Mutational analysis of a minibinder against a bis(5'-nucleosyl)-tetraphosphatase

The target is bis(5'-nucleosyl)-tetraphosphatase (symmetrical) from Clostridia.

Target sequence, possibly one domain of the protein: MQEDAMIPYLKKRLGKERFLHSERTANEAVRLAAVYGADKRKAYLAGMLHDIGKGMSAGELVKTASENGISIDKYEKDNPELLHGKVSAHLAKTDLGITDGEILAAIESHTTGRKNMTLLEKIVYIADLIEPGRNFEGLREIRELAYKDIDAAARLALSHVMLYVKEKGLTLHPNSAEAYEYLKPEDSV

Starting sequence of the 64-residue binder: MTEEERYKRFYEDFKEHPEYFDRLLQIFGPPELGFPLSPDTKIKDLSEEQQKRVAEAFYRKIFG

Structure prediction before any mutation:
Amino acid sequence: MQEDAMIPYLKKRLGKERFLHSERTANEAVRLAAVYGADKRKAYLAGMLHDIGKGMSAGELVKTASENGISIDKYEKDNPELLHGKVSAHLAKTDLGITDGEILAAIESHTTGRKNMTLLEKIVYIADLIEPGRNFEGLREIRELAYKDIDAAARLALSHVMLYVKEKGLTLHPNSAEAYEYLKPEDSV
Amino acid sequence: MTEEERYKRFYEDFKEHPEYFDRLLQIFGPPELGFPLSPDTKIKDLSEEQQKRVAEAFYRKIFG
């Protein structure tokens, strides 16, 4: 798939604000990839494409997943917004021809994390949270740590998001706690 | 991973990154504790026992 086809697709699908977020996420992911030695092109693509399914209604997310053989677990039934990573990965594949499993996994996992994330998956997860358009308390500490120790940054980010979700009374997917468990302390061997 | 092992890792993060948890107190207020705590409290100024209580309370809120 050529990047020229991607941009018009994203602008049409995402609207202006979500498209800008996707660009900022992609650029942040490229910067992190440079620091940690990950594939910059894959980071760029995963960042650009991570939110394709965002803005779809709960009904649209469930319908798209059901019609395309995408599993829906009990947490996703209770909180259909949790499906947007899976749906985004699916649409990147069907509509834009993305076949690279690392890119698709990073898109899919960005919603909740997962146990044993690849470096690319961690990068995209973190980039989504820290891109320059974000503005929340605690962001500075996570952003600074992201460029020093991505596993520690991911643990703090997961803790932050899990606390936020609990405070809003929303269903928390167990993938996030599992992701936390697989992220080692800085000095762990 | 056992819950004890997960709590130990969480407590290590708590001790290593106190400024971040200072922020969590400010953002979300103190979690349920057996004693009062100002949102402006710095974790490093608490006794070791109080730090353990705060860490346990955040842990329960996040993972419980």

Every binding outcome given here, like every structure, comes from computational prediction rather than measurement.

1. F10V, in helix 1 of the binder, is predicted to be strongly deleterious relative to the starting design, which remains the parent sequence. Phe10 only grazes target Ser159 and Tyr180, and the mutant cannot be placed reliably on the target. So little contact hardly explains the loss; the aromatic ring may instead support the binder's own fold.

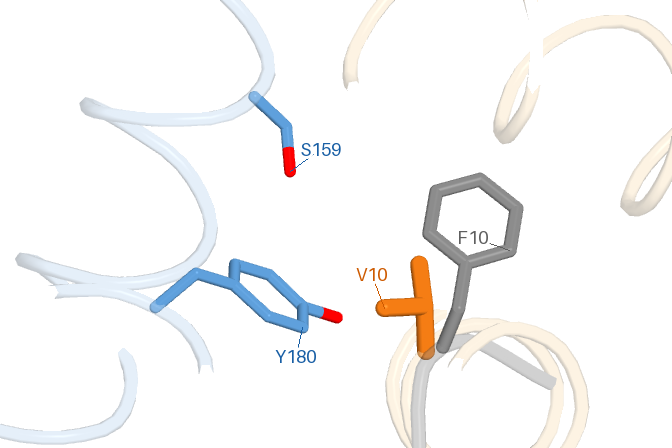
F10V overlaid on the parent pose near target Ser159 and Tyr180, with the old side chain in gray, the new one in orange and target residues in blue. In every panel, a dashed line is a polar contact in that particular model; the text follows the consensus of the predictions, so the two can differ.

2. I62W, in helix 3, makes predicted binding much weaker and is discarded. Ile62 lies against Ser159, Met162 and Leu163 of a target helix, a largely nonpolar patch suited to an aliphatic side chain. The indole may be too large for it, although the mutant yields no dependable binding mode in which to check this.

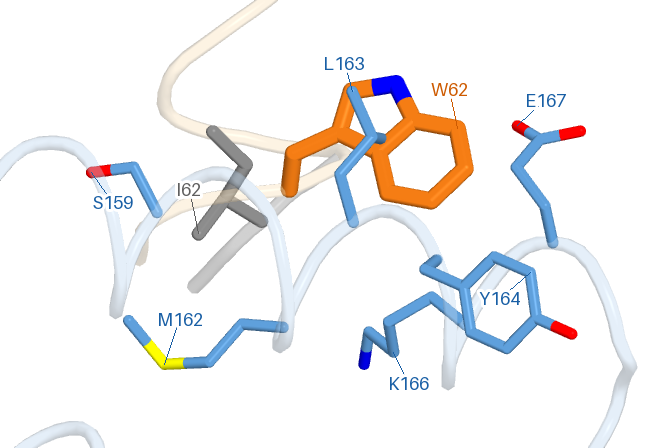
I62W superimposed on the parent pose, with target residues including Ser159, Met162 and Leu163.

3. E16R+I62F is predicted to be deleterious, and the parent sequence is unchanged. Glu16, in helix 1, has no persistent target contact, whereas Ile62 covers the patch around target Met162. An aromatic ring may again fit poorly there, but the mutant's placement is uncertain and the two mutations cannot be separated.

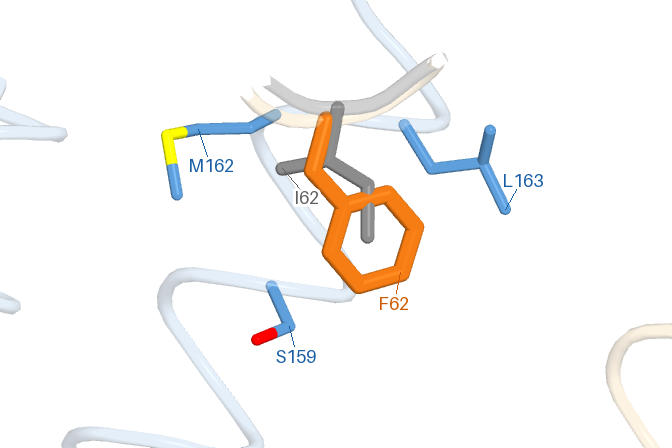
I62F beside target Ser159, Met162 and Leu163.

4. I27E, in helix 2, is predicted to be beneficial. Ile27 rests against Glu137 in a target loop; Glu27 keeps that contact and adds a hydrogen bond to the Glu137 backbone. Binder Arg23 also gains contact with target Glu137, and binder Leu24 with target His160. A hydrogen-bond acceptor plausibly suits this loop better than a hydrocarbon does, despite the neighboring negative charge. I27E enters the parent sequence.

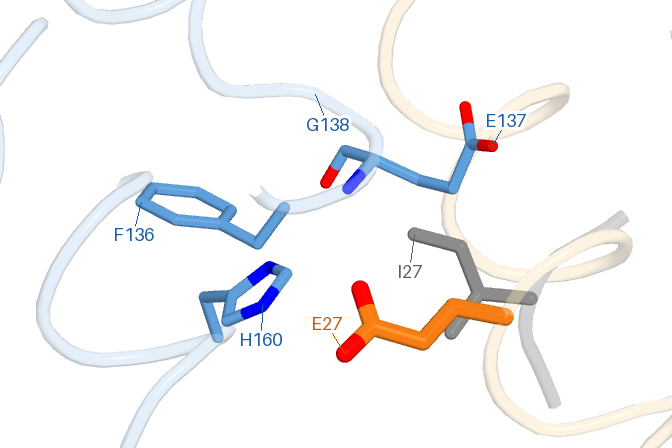
I27E with target Phe136, Glu137, Gly138 and His160.

5. With I62H, predicted binding is much weaker, so isoleucine is retained. No trustworthy complex emerges to show what becomes of the contacts with target Ser159, Met162 and Leu163. Histidine is smaller and more polar than tryptophan or phenylalanine, but all three carry flat rings, suggesting that the patch prefers a branched aliphatic shape.

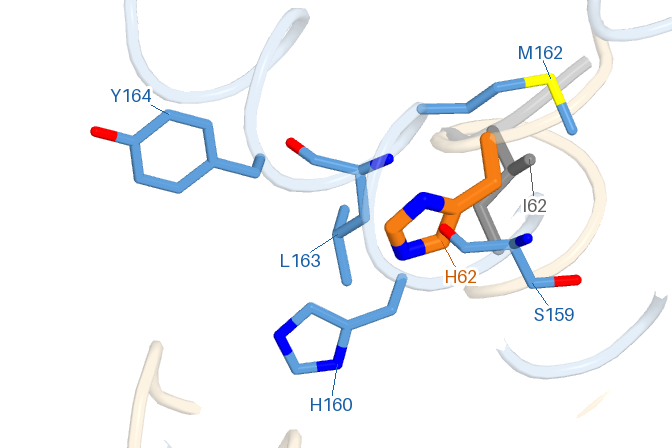
I62H overlaid on the parent pose, with target residues including Ser159, Met162 and Leu163.

6. E12R+Y20F is predicted to be strongly beneficial. In helix 2, Phe20 keeps the packing of Tyr20 against target Gly138, Glu141, Ile142, Leu156 and His160, but gives up hydrogen bonds to His160 and the Leu156 backbone. In helix 1, Glu12 has no lasting target contact and Arg12 only brushes target Pro185. Binder Glu19 gains contact with target Glu141. The partly hydrophobic pocket may prefer a ring without a hydroxyl, and the charge reversal may suit the target's acidic C-terminal tail, but neither effect is isolated. Both mutations are carried forward.

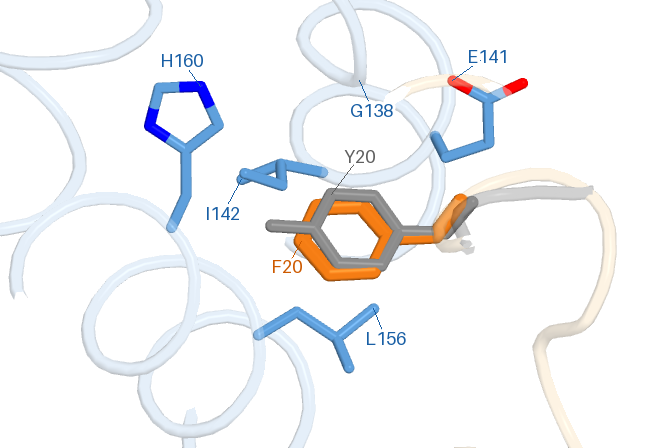
Y20F among target Gly138, Glu141, Ile142, Leu156 and His160.

7. F10V, now made in the updated parent sequence, again gives much weaker predicted binding and is dropped. Here Phe10 touches target Tyr180 and has a backbone hydrogen bond to it. Val10 keeps the contact but not the bond, and binder Arg6 loses its own contact with Tyr180. As in mutant 1, the ring may serve mainly to hold helix 1 in position.

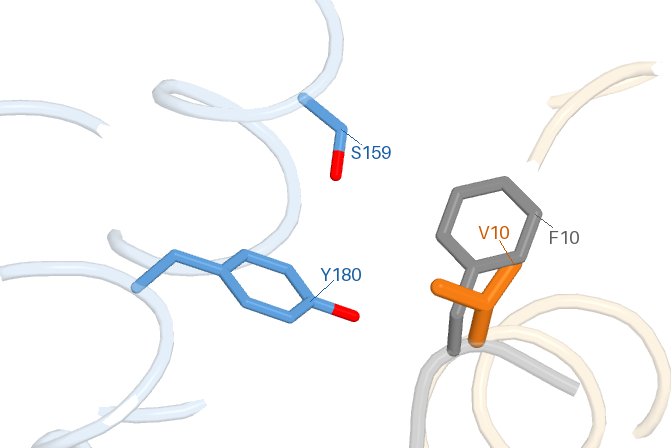
F10V next to target Ser159 and Tyr180.

8. K61Y, in helix 3, is predicted to be deleterious. Lys61 lies along target Leu163 and Glu167 and forms a salt bridge with the latter. Tyr61 retains both contacts, hydrogen-bonds to Glu167 and adds packing and a backbone hydrogen bond with target Lys166. These gains apparently do not repay the lost charge pair, though binder Phe10 and Gly64 also lose backbone hydrogen bonds and binder Ile62 leaves target Ser159. Lysine stays.

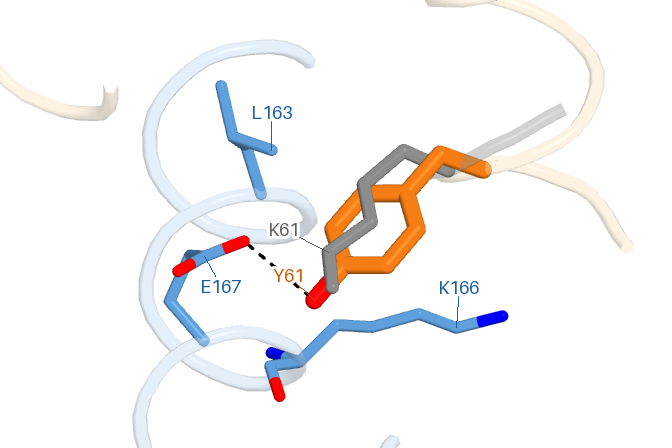
K61Y with target Leu163, Lys166 and Glu167.

9. D13F+E16L, both in helix 1, greatly weakens predicted binding and is not adopted. Asp13 touches target Leu156, forms a salt bridge with target Arg155 and hydrogen-bonds to target Tyr180, while Glu16 sits near the like-charged target Glu186. Phenylalanine can make neither of the aspartate's polar interactions. That is a plausible cause, but the mutations come together and the mutant's binding mode is unresolved.

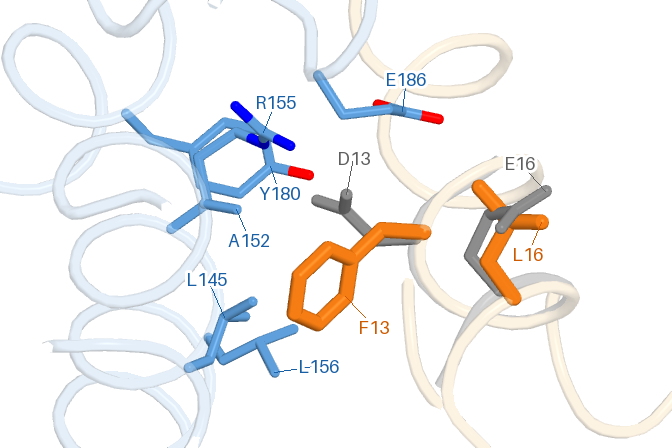
D13F+E16L superimposed on the parent pose, with target residues including Arg155, Leu156, Tyr180 and Glu186.

10. D13E+K61Y is predicted to be strongly deleterious, and neither mutation is kept. Glu13 preserves the bonds to target Arg155 and Tyr180, while Tyr61 again trades the salt bridge with target Glu167 for a hydrogen bond. Binder Arg12 gains a salt bridge with target Asp187, and binder Glu19 loses contact with target Glu141. Because K61Y alone costs less, the longer acid at position 13 probably adds a penalty, though its own contacts do not show why.

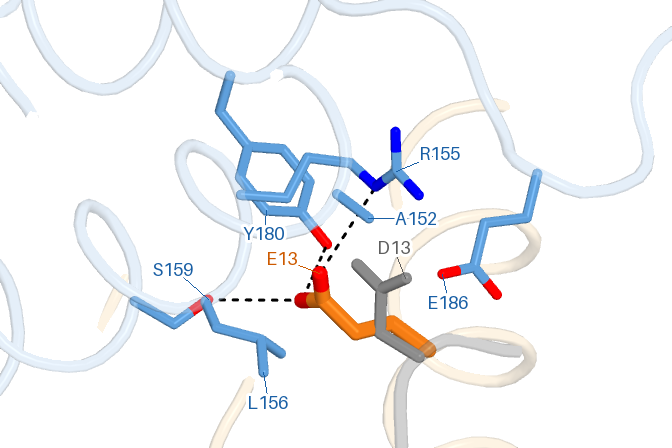
D13E with target residues including Arg155, Leu156 and Tyr180.

11. R12K+E19D is predicted to be roughly neutral, leaving the parent sequence as it is. Lys12 replaces a glancing contact with target Pro185 by a hydrogen bond to the backbone of target Glu186. In helix 2, Asp19 touches target Glu141 as Glu19 does, but brings the negative charges close together. Both mutations conserve charge, and their effects may be small or may cancel.

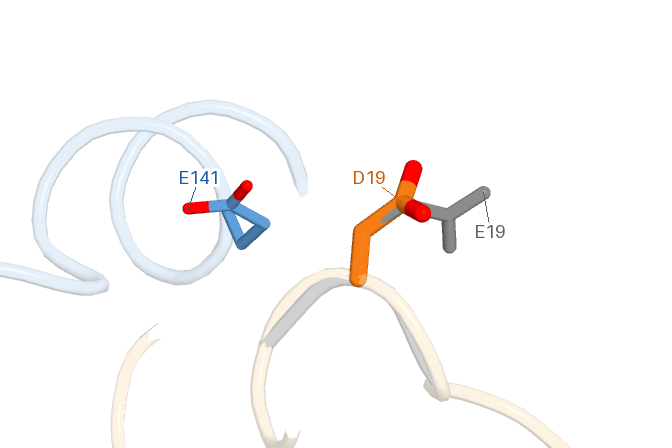
E19D beside target Glu141.

12. R9Y, in helix 1, leaves predicted binding about the same and is not taken up. Arg9 contacts target Arg155, Tyr180 and Pro185 and hydrogen-bonds to the target backbone at Tyr180, Glu181 and Leu183. Tyr9 simply rests on target Lys184 and Pro185. The arginine's hydrogen bonds may contribute little overall, or new packing, including that of binder Met1 and Arg12, may compensate.

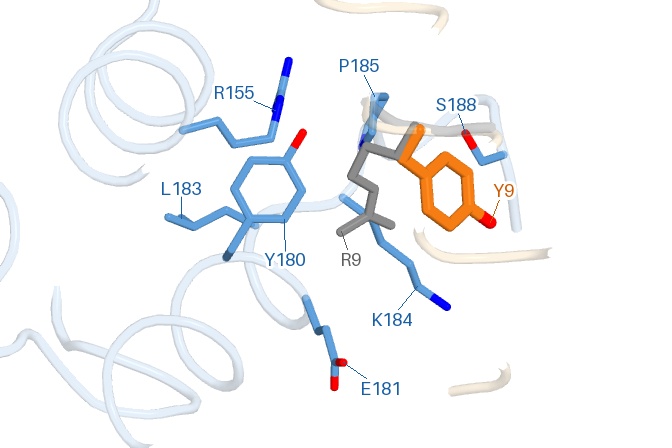
R9Y with target residues including Arg155, Tyr180, Lys184 and Pro185.

13. For E16K, predicted binding is stronger. Glu16 holds a negative charge near target Glu186, whereas Lys16 makes direct contact with that residue. Binder Arg12 also gains a hydrogen bond to the Glu186 backbone, although binder Arg6 and Arg9 lose contact with target Tyr180. No new salt bridge appears, so relief of repulsion is a likely explanation. The similar E16R of mutant 3 is confounded by I62F and a different parent. E16K joins the parent sequence.

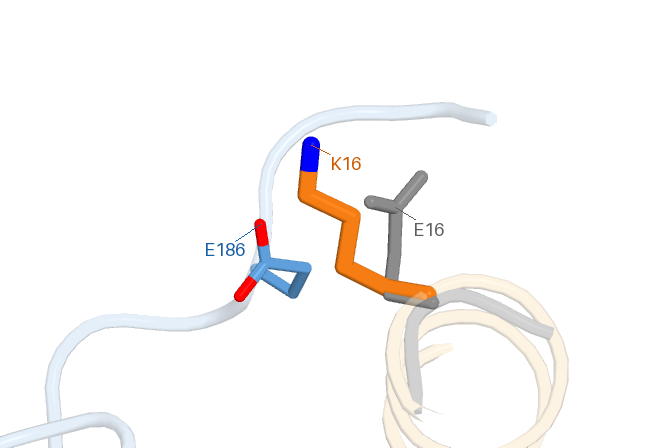
E16K next to target Glu186.

14. F10W+F20M is predicted to be strongly deleterious and is set aside. Phe10 lightly touches target Ser159 and Tyr180, while Trp10 settles against Ser159. Met20 keeps the contacts of Phe20 with target Ile142, Leu156 and His160, exchanges Glu141 for Gly138 and adds a backbone hydrogen bond with His160. Binder Asp13 loses its packing against target Arg155 and Leu156. The indole may displace helix 1, or flexible methionine may fill the pocket less well than a ring; either could be responsible.

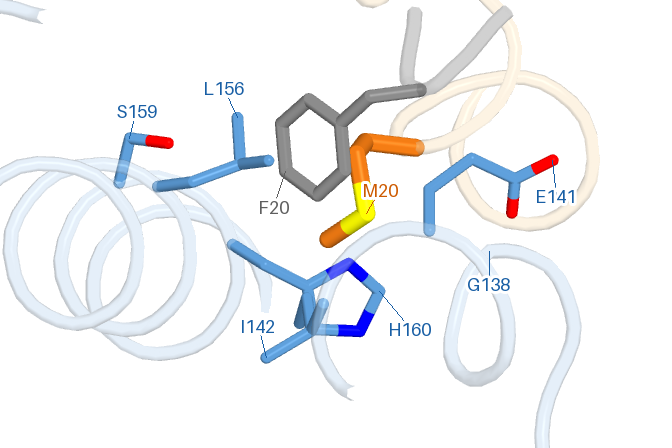
F20M among target Gly138, Glu141, Ile142, Leu156, Ser159 and His160.

15. E19D+L24W, both in helix 2, gives weaker predicted binding and is not retained. Leu24 sits against target His160 and Leu163; Trp24 adds contact with target Ser159 and a hydrogen bond to His160. Unlike Glu19, Asp19 scarcely reaches target Glu141. Binder Arg12 loses its hold on target Glu186, and binder Asp13 its packing against target Arg155. Since E19D is tolerated alongside R12K, tryptophan's bulk is the likelier cause, though it is not tested alone.

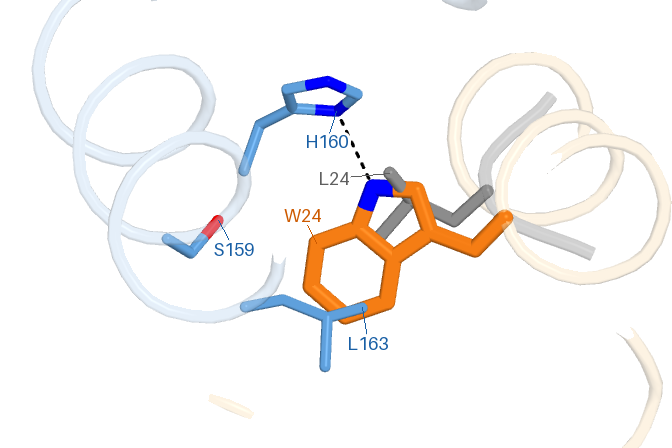
L24W with target Ser159, His160 and Leu163.

The best design overall carries E12R+E16K+Y20F+I27E. Its interface is modelled with confidence, and its predicted binding is much stronger than that of the starting design.

Final sequence: MTEEERYKRFYRDFKKHPEFFDRLLQEFGPPELGFPLSPDTKIKDLSEEQQKRVAEAFYRKIFG

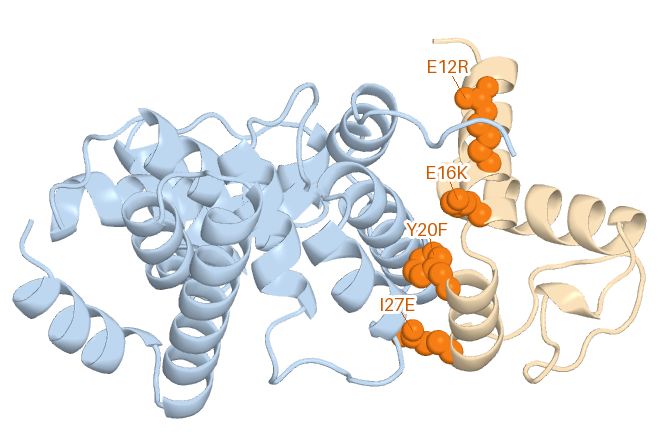
The whole final complex, with the target in pale blue, the binder in pale orange and the side chains that differ from the start as orange spheres.

The predictions favor a binder that covers the target's helical face with closely fitting hydrophobic side chains. In the final model, binder Phe20 lies among target Ile142, Leu156 and His160, binder Leu24 against His160 and Leu163, and binder Ile62 against Ser159, Met162 and Leu163. Binder Phe28, Phe58 and Phe63 extend this surface but are untested. Phenylalanine is also preferred at binder position 10, despite its slight contact.

Around this core, the predictions favor complementary polar groups: binder Asp13 for target Arg155 and Tyr180, binder Lys61 for target Glu167, and lysine at binder position 16, perhaps with a basic residue at 12, near target Glu186. Binder position 27 prefers glutamate to isoleucine, although its hydrogen-bond partner shifts from the target Glu137 backbone to target His160 in the final model. The predictions argue against rings at position 62, valine at 10 and tyrosine at 61 and, less certainly because the mutations are paired, against replacing Asp13, tryptophan at 10 or 24, and methionine at 20. Extra contacts or hydrogen bonds alone are an unreliable sign of stronger predicted binding.